# Mutations in a minibinder against an alphaproteobacterial SCP domain

The target is an SCP domain-containing protein from Alphaproteobacteria.

Target sequence: MRAVSLLMVAALWGGLAQVGPVVAQGHDDNGNVAYVFDLINAEREDRGCDPLNFDPRLARAAQRHADAMARQNFFAHKGPDGTSAGQRAISSGYRWIMVAENIAAGHMRPDDVVEGWMNSPGHRANILSCTLTDTGIALSYQPDDRPLPGQRQAYRWYWVQVFARPAR

Starting binder sequence: MVKLKPIKFDEDTAIIPLPVKIDGKPRVIPVHIEKKNGKLYAIVEISPDSKLIVYVKDEEELKEFLEELKELLEQ

Structure prediction before any mutation:
């Protein structure tokens, strides 16, 4: 008589999937954010840097700021709550020893955004810093955007790239 | 090795003028130094839309950061 042990396998369904996939960023940008990420890492490879790792916490910080610029009609690193890029990264759960931010507006195409940043020494310095290890990139599209004070044309597309090196 | 010549405002803030050549033209980039909770930070805003903040453990790390920044800007 063969005894077959029935193993009661507790299906732990709720424990794994739920803390939210970090890639659920809401808006679909037709892959434009992913393409900017690839272009940025191509520039870093040409420089001899390691590729940046895409970090969902930095992406959330970038997205909040891009959305804030679009919705509240401003273009600056300082948020409407007075926060810096570094403070926004911390609020998203990212502790850093180094943080950087590039912003751009008015460009729909990834190629144009990256070209603009690479032709600007300050933006290029952030992209080509080999000591930065992680990044998050966001796009906010506001089709009914208004011109900023002193501008004739609304930007409509707001880009934010946050770079960082983690604390420990 | 970059020589540090800070312009101090108080115990917790200073500015280091960093001379660089960008596209063959001399510029001086203000590097803002802030001390918060015993930690030293260098804050650089090359343009209104490009910003960098770095924690530096000590003066040696600050000098190393400034040398790297100068190299990156002068490319």
């Amino acid at each position: 008589m063969r005894a077959v042990s029935l193993l009661m396998v507790a299906a732990l369904w709720g424990g794994l999937a739920q803390v939210g996939p970090v890639v659920a960023q809401g808006h679909d940008d037709n892959g434009n954010v992913a393409y900017v990420f690839d272009l940025i890492n191509a520039e870093r490879e040409d420089r001899g840097c390691d590729p940046l790792n895409f970090d969902p916490r930095l992406a959330r910080a970038a997205q909040r700021h891009a959305d804030a610029m679009a919705r509240q009609n401003f273009f600056a690193h300082k948020g409407p709550d007075g926060t810096s890029a570094g403070q926004r990264a911390i609020s998203s759960g990212y502790r850093w020893i180094m943080v950087a931010e590039n912003i751009a507006a008015g460009h729909m195409r990834p190629d144009d955004v990256v070209e603009g940043w690479m032709n600007s020494p300050g933006h290029r310095a952030n992209i080509l810093s080999c000591t930065l290890t992680d990044t998050g990139i966001a796009l906010s599209y506001q089709p009914d955007d208004r011109p900023l004070p002193g501008q004739r044309q609304a930007y409509r597309w707001y880009w934010v790239q946050v770079f960082a090196r983690p604390a420990r | 090795m970059v020589k540090l010549k800070p312009i101090k405002f108080d115990e917790d803030t200073a500015i280091i003028p960093l001379p660089v050549k960008i596209d063959g033209k001399p510029r001086v980039i203000p590097v803002h130094i802030e001390k918060k909770n015993g930690k030293l930070y260098a804050i650089v805003e090359i343009s209104p839309d490009s910003k960098l903040i770095v924690y530096v453990k000590d003066e040696e790390e600050l000098k190393e950061f400034l040398e790297e920044l100068k190299e990156l800007l002068e490319q």

None of these binders was made or assayed; all structures and effects on binding are computed predictions.

## Binder strand 5

In round 1, Lys51Thr was predicted to boost binding greatly. Lys51, in the binder's fifth strand, had rested against target His77, paired backbone to backbone with Glu101 and hydrogen-bonded through its backbone to Asn126. Threonine kept these contacts, adding packing against Glu101 and a backbone hydrogen bond to His77, although binder Ser50 lost hydrogen bonds to target Asn102, Gly122 and His123. A short, β-branched side chain favors extended conformations and may have steadied the pairing. This variant became the working design.

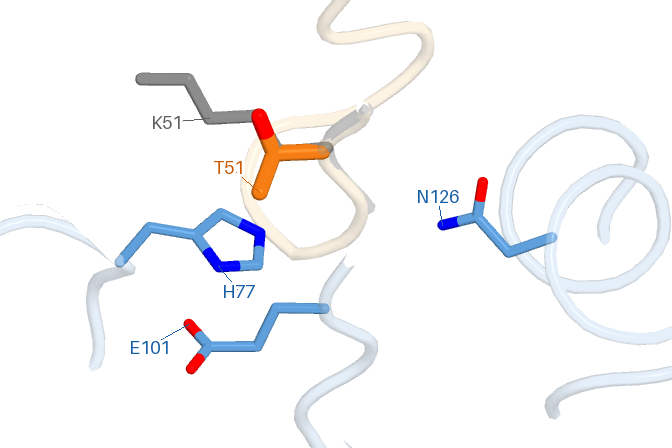
Lys51Thr beside target His77, Glu101 and Asn126, with the old side chain in gray, the new one in orange and target residues in blue. Each close-up shows one of several predicted models, with close polar atoms joined by dashes; the description keeps to bonds found in a majority of the models.

Round 2 introduced Ser50Thr, and predicted binding was reduced. Ser50 lay against target Gly122 and His123, with its backbone hydrogen-bonded to His77. Threonine retained this arrangement and added hydrogen bonds to Asn102 and Asn126, so the contacts alone did not explain the loss. Its extra methyl group may have been hard to fit so close to the target's helix. Ser50 was kept.

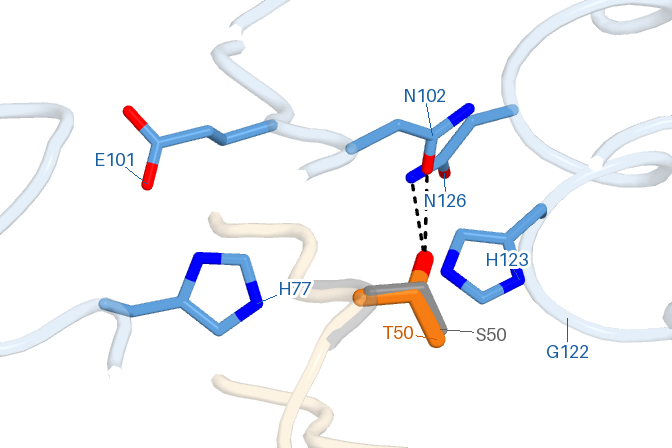
Ser50Thr with target His77, Asn102, Gly122, His123 and Asn126.

## The C-terminus, the loop and the adjoining strand

Gln75Glu, in round 3, left predicted binding essentially unchanged. The binder's terminal glutamine had hydrogen-bonded to target Arg47 and, through its backbone, to Arg124. Glutamate replaced these with a salt bridge to Arg47. Charge pairs at a flexible chain end compete with water, which may explain why this one brought no advantage. The mutation was not adopted.

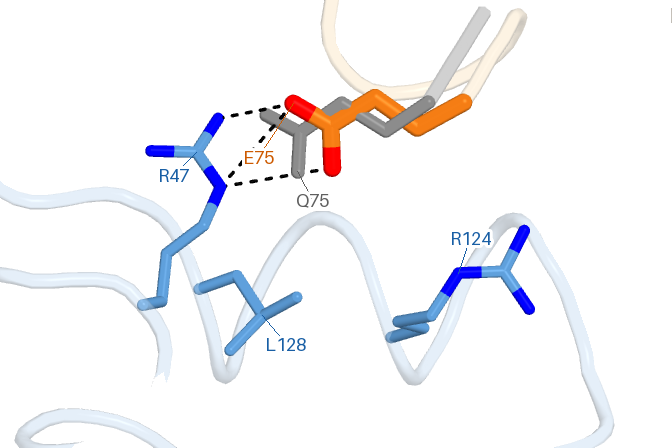
Gln75Glu near target Arg47, Arg124 and Leu128.

With Asp49Glu in round 4, predicted binding was about the same. Asp49, in the binder loop before strand 5, packed against target Phe75, Ile103 and His123, while its backbone hydrogen-bonded to His77, Ile103 and His123. Glutamate preserved all of this but gave up a side-chain hydrogen bond to His123. That bond appeared dispensable, and the site tolerated a longer acid. Asp49 remained.

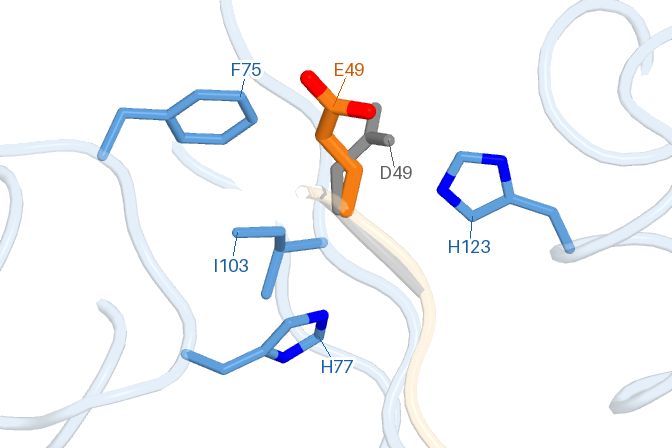
Asp49Glu among target Phe75, His77, Ile103 and His123.

The round 5 mutation, Ile53Leu, was predicted to diminish binding and was discarded. Both isomers packed against target Trp96 and Val99 and paired with the Val99 backbone, so the contacts offered no explanation. Leucine lacks isoleucine's β-branch, however, and may have supported strand 5 less well or fitted this hydrophobic patch less closely.

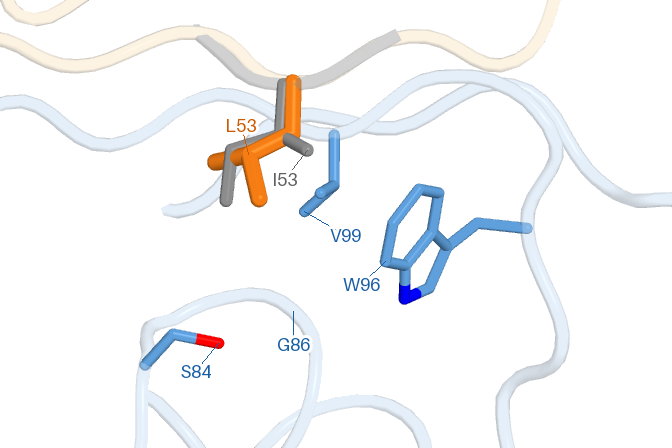
Ile53Leu with target Ser84, Gly86, Trp96 and Val99.

## The binder helix and strand 5

In round 6, Leu72Gln made little difference to predicted binding. Leu72, near the end of the binder helix, had covered target Ala125, Leu128 and Ser129. Glutamine still packed against Ala125 and hydrogen-bonded to the Leu128 backbone, while contacts from binder Leu73 to target Pro121 and from binder Gln75 to target Arg124 disappeared. A similar size and a new polar contact may have offset the lost packing. The working design retained leucine.

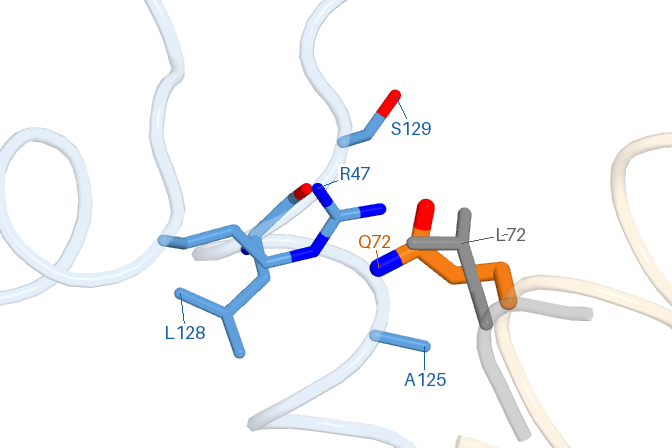
Leu72Gln beside target Arg47, Ala125, Leu128 and Ser129.

Ser50Leu followed in round 7, and predicted binding was sharply reduced. Serine had nestled against target Gly122 and His123, but with leucine the complex could not be modelled reliably, leaving no contacts to interpret. The result was consistent with a site too cramped for a larger side chain, and the mutation was dropped.

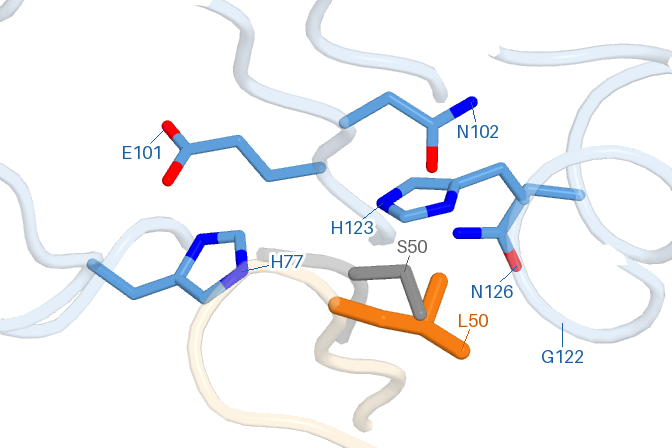
Ser50Leu with target His77, Asn102, Gly122, His123 and Asn126.

Round 8 tested Leu72Phe, which was predicted to diminish binding substantially. Phenylalanine kept leucine's contacts with target Ala125 and Leu128, but left Ser129 and reached Arg47. Binder Ser50 gained hydrogen bonds to target Asn102, Gly122 and Asn126, without rescuing the variant. The rigid ring may have been too bulky to seat the binder helix well, and it was not retained.

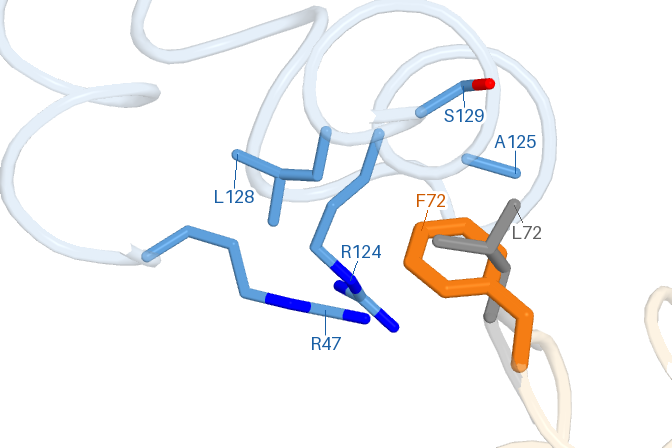
Leu72Phe near target Arg47, Arg124, Ala125, Leu128 and Ser129.

For Leu72Ala, in round 9, predicted binding was greatly reduced. Alanine only grazed target Ala125 and lost leucine's packing against Leu128 and Ser129. Together with the glutamine and phenylalanine variants, this suggested that a medium-sized side chain mattered more here than hydrophobicity alone. Leu72 stayed.

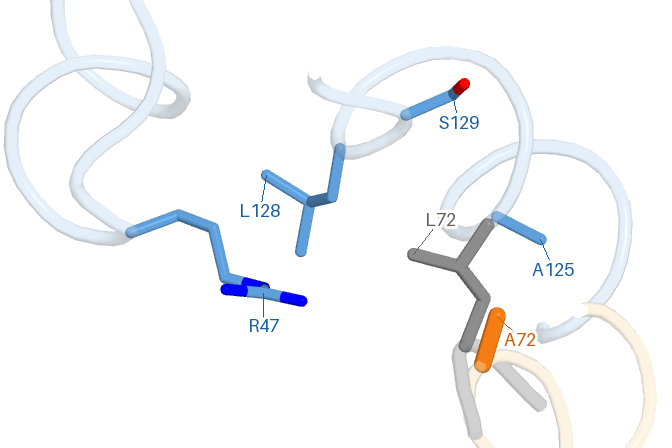
Leu72Ala facing target Arg47, Ala125, Leu128 and Ser129.

In round 10, Thr51Tyr was predicted to diminish binding markedly. Tyrosine packed against target His77 and Ala85 and kept the backbone bonds to Glu101 and Asn126. It lost the contacts that threonine had added, namely packing against Glu101 and the backbone bond to His77, while binder Ser50 gained hydrogen bonds to target Gly122, His123 and Asn126. As with lysine, a long side chain seemed to suit this strand position less well than a compact one. Thr51 was kept.

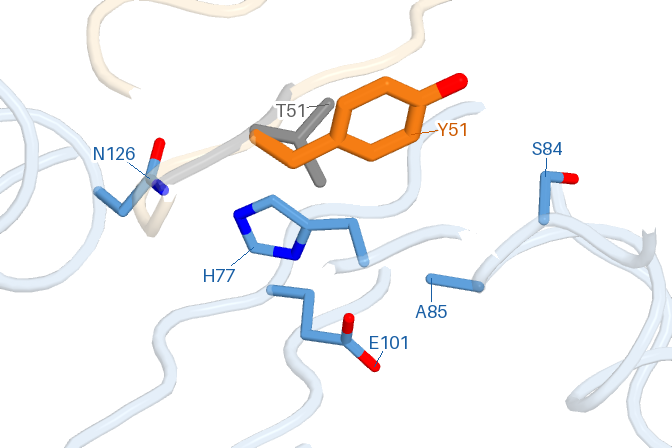
Thr51Tyr with target His77, Ser84, Ala85, Glu101 and Asn126.

Ser50Tyr, the mutation of round 11, caused a large drop in predicted binding. Tyrosine kept serine's contacts with target His77, Gly122 and His123 and also packed against Asn126, but binder Ile46 lost touch with target Gly122. The ring may have wedged the surfaces apart. Every larger residue tried here had fared worse than serine, which stayed in the working design.

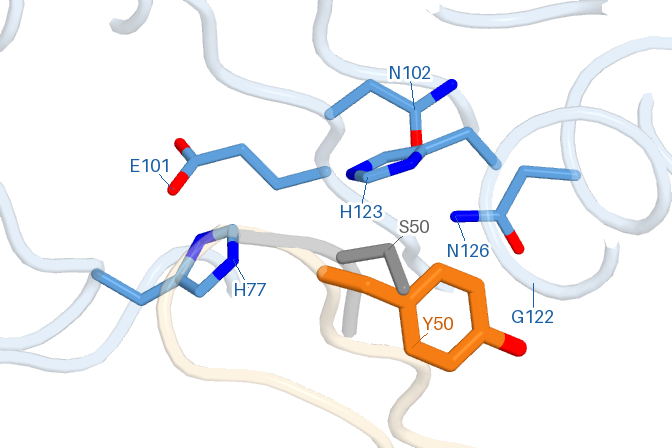
Ser50Tyr among target His77, Asn102, Gly122, His123 and Asn126.

## The C-terminus and the loop

After Gln75Ser in round 12, predicted binding was practically unchanged. Serine gave up glutamine's hydrogen bonds to target Arg47 and Arg124 and merely brushed the latter. Since neither removing these bonds nor introducing a salt bridge had mattered, the terminal residue probably contributed little. Gln75 was left in place.

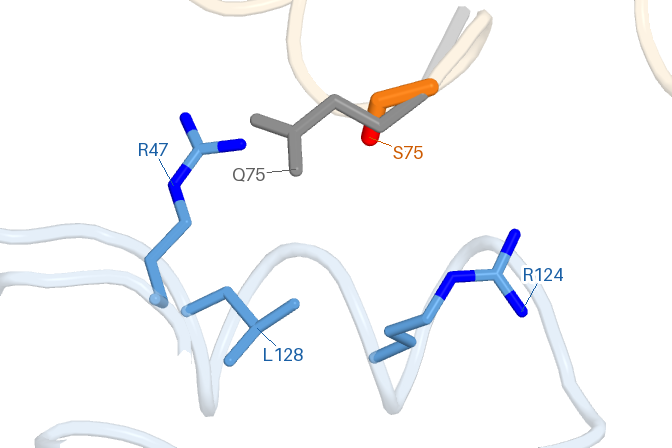
Gln75Ser near target Arg47, Arg124 and Leu128.

Round 13 introduced Asp49Ile, and predicted binding was strongly reduced. Isoleucine kept aspartate's packing and backbone bonds but lost the side-chain hydrogen bond to target His123. Binder Thr51 lost its bond to target His77, binder Leu73 left target Pro121, and binder Ser50 gained bonds to target Asn102, Gly122 and His123. Glutamate had lost the same His123 bond at no evident cost, so the likelier cause was the missing carboxylate or a β-branch that strained the loop. The mutation was discarded.

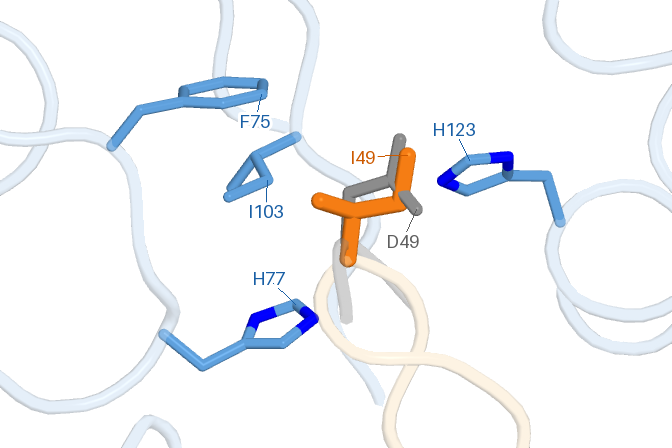
Asp49Ile with target Phe75, His77, Ile103 and His123.

## Strand and helix side chains facing Met98 and Ala125

In round 14, Leu52Val was predicted to boost binding substantially. Valine packed against target Met98 and Ala100, as leucine had. Elsewhere, binder Phe65 now reached target Met98 and binder Leu73 reached target Ala125, while binder Thr51 lost its backbone bond to target His77. The smaller, β-branched residue may have stabilized strand 5 and let the binder helix settle closer to the target. This variant became the working design.

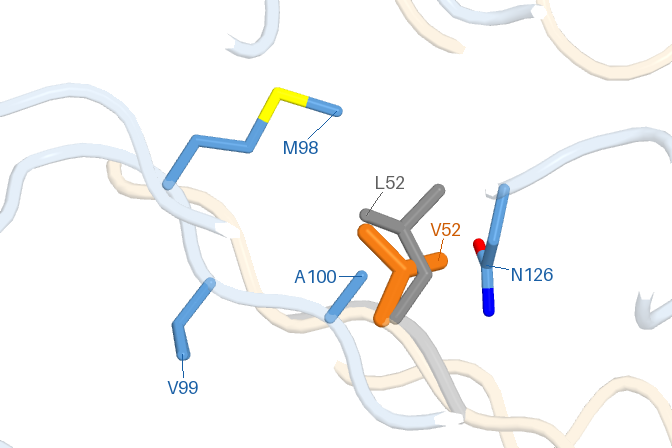
Leu52Val beside target Met98, Val99, Ala100 and Asn126.

With Leu69Asn in round 15, predicted binding was greatly reduced. Leu69, in the binder helix, had only skimmed target Ala125, and asparagine made no persistent contact with the target. So small a change in contact hardly explained the loss. Asparagine is polar and a poor helix former, and may have disturbed the binder's own packing. Leu69 was retained.

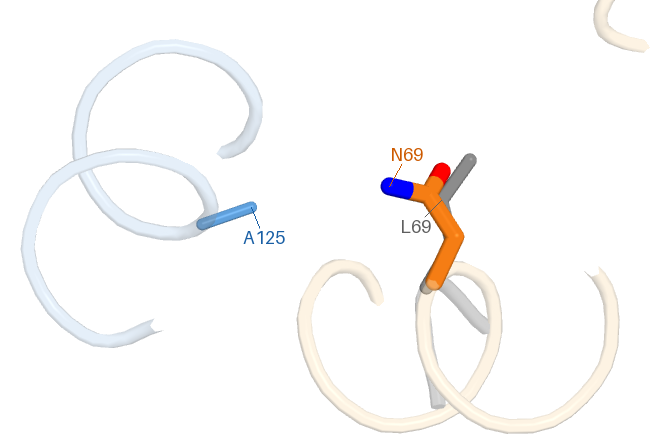
Leu69Asn near target Ala125.

## The resulting interface

The best design carried Lys51Thr + Leu52Val. Its predicted binding was much improved over the starting binder, and its interface was modelled with confidence.

Final binder sequence: MVKLKPIKFDEDTAIIPLPVKIDGKPRVIPVHIEKKNGKLYAIVEISPDSTVIVYVKDEEELKEFLEELKELLEQ

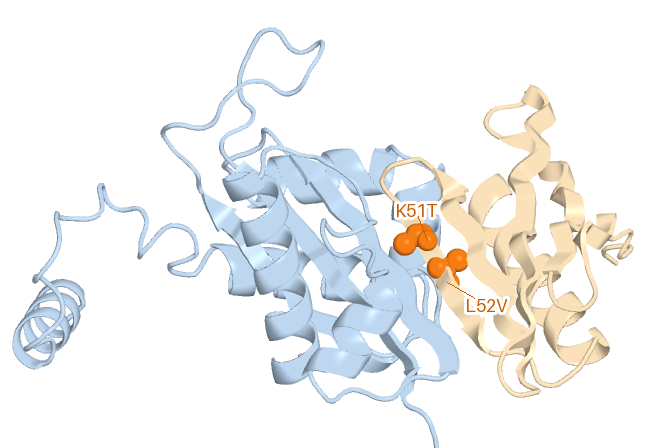
The final complex, with the target in pale blue, the binder in pale orange and the side chains of Thr51 and Val52 as orange spheres.

The predictions favored a binder strand paired along the target's backbone from Ile97 to Ile103, through binder positions 49, 51, 53 and 55. β-branched residues were preferred at 51 to 53: threonine against target His77 and Glu101, valine against Met98 and Ala100, and isoleucine against Trp96 and Val99. Position 50, against target Gly122 and His123, was best left as a small serine, and loop position 49 accepted either acidic residue. On the binder helix, the predictions favored a medium-sized leucine or glutamine at 72, facing target Ala125 and Leu128, and leucine over asparagine at 69. The terminal residue tolerated each polar replacement tried.

The predictions argued against enlarging position 50, long side chains at 51, leucine at 52 or 53, isoleucine at 49, and very small or aromatic residues at 72. Extra hydrogen bonds or a salt bridge did not by themselves improve predicted binding; side-chain size and fit to the strand appeared to matter more.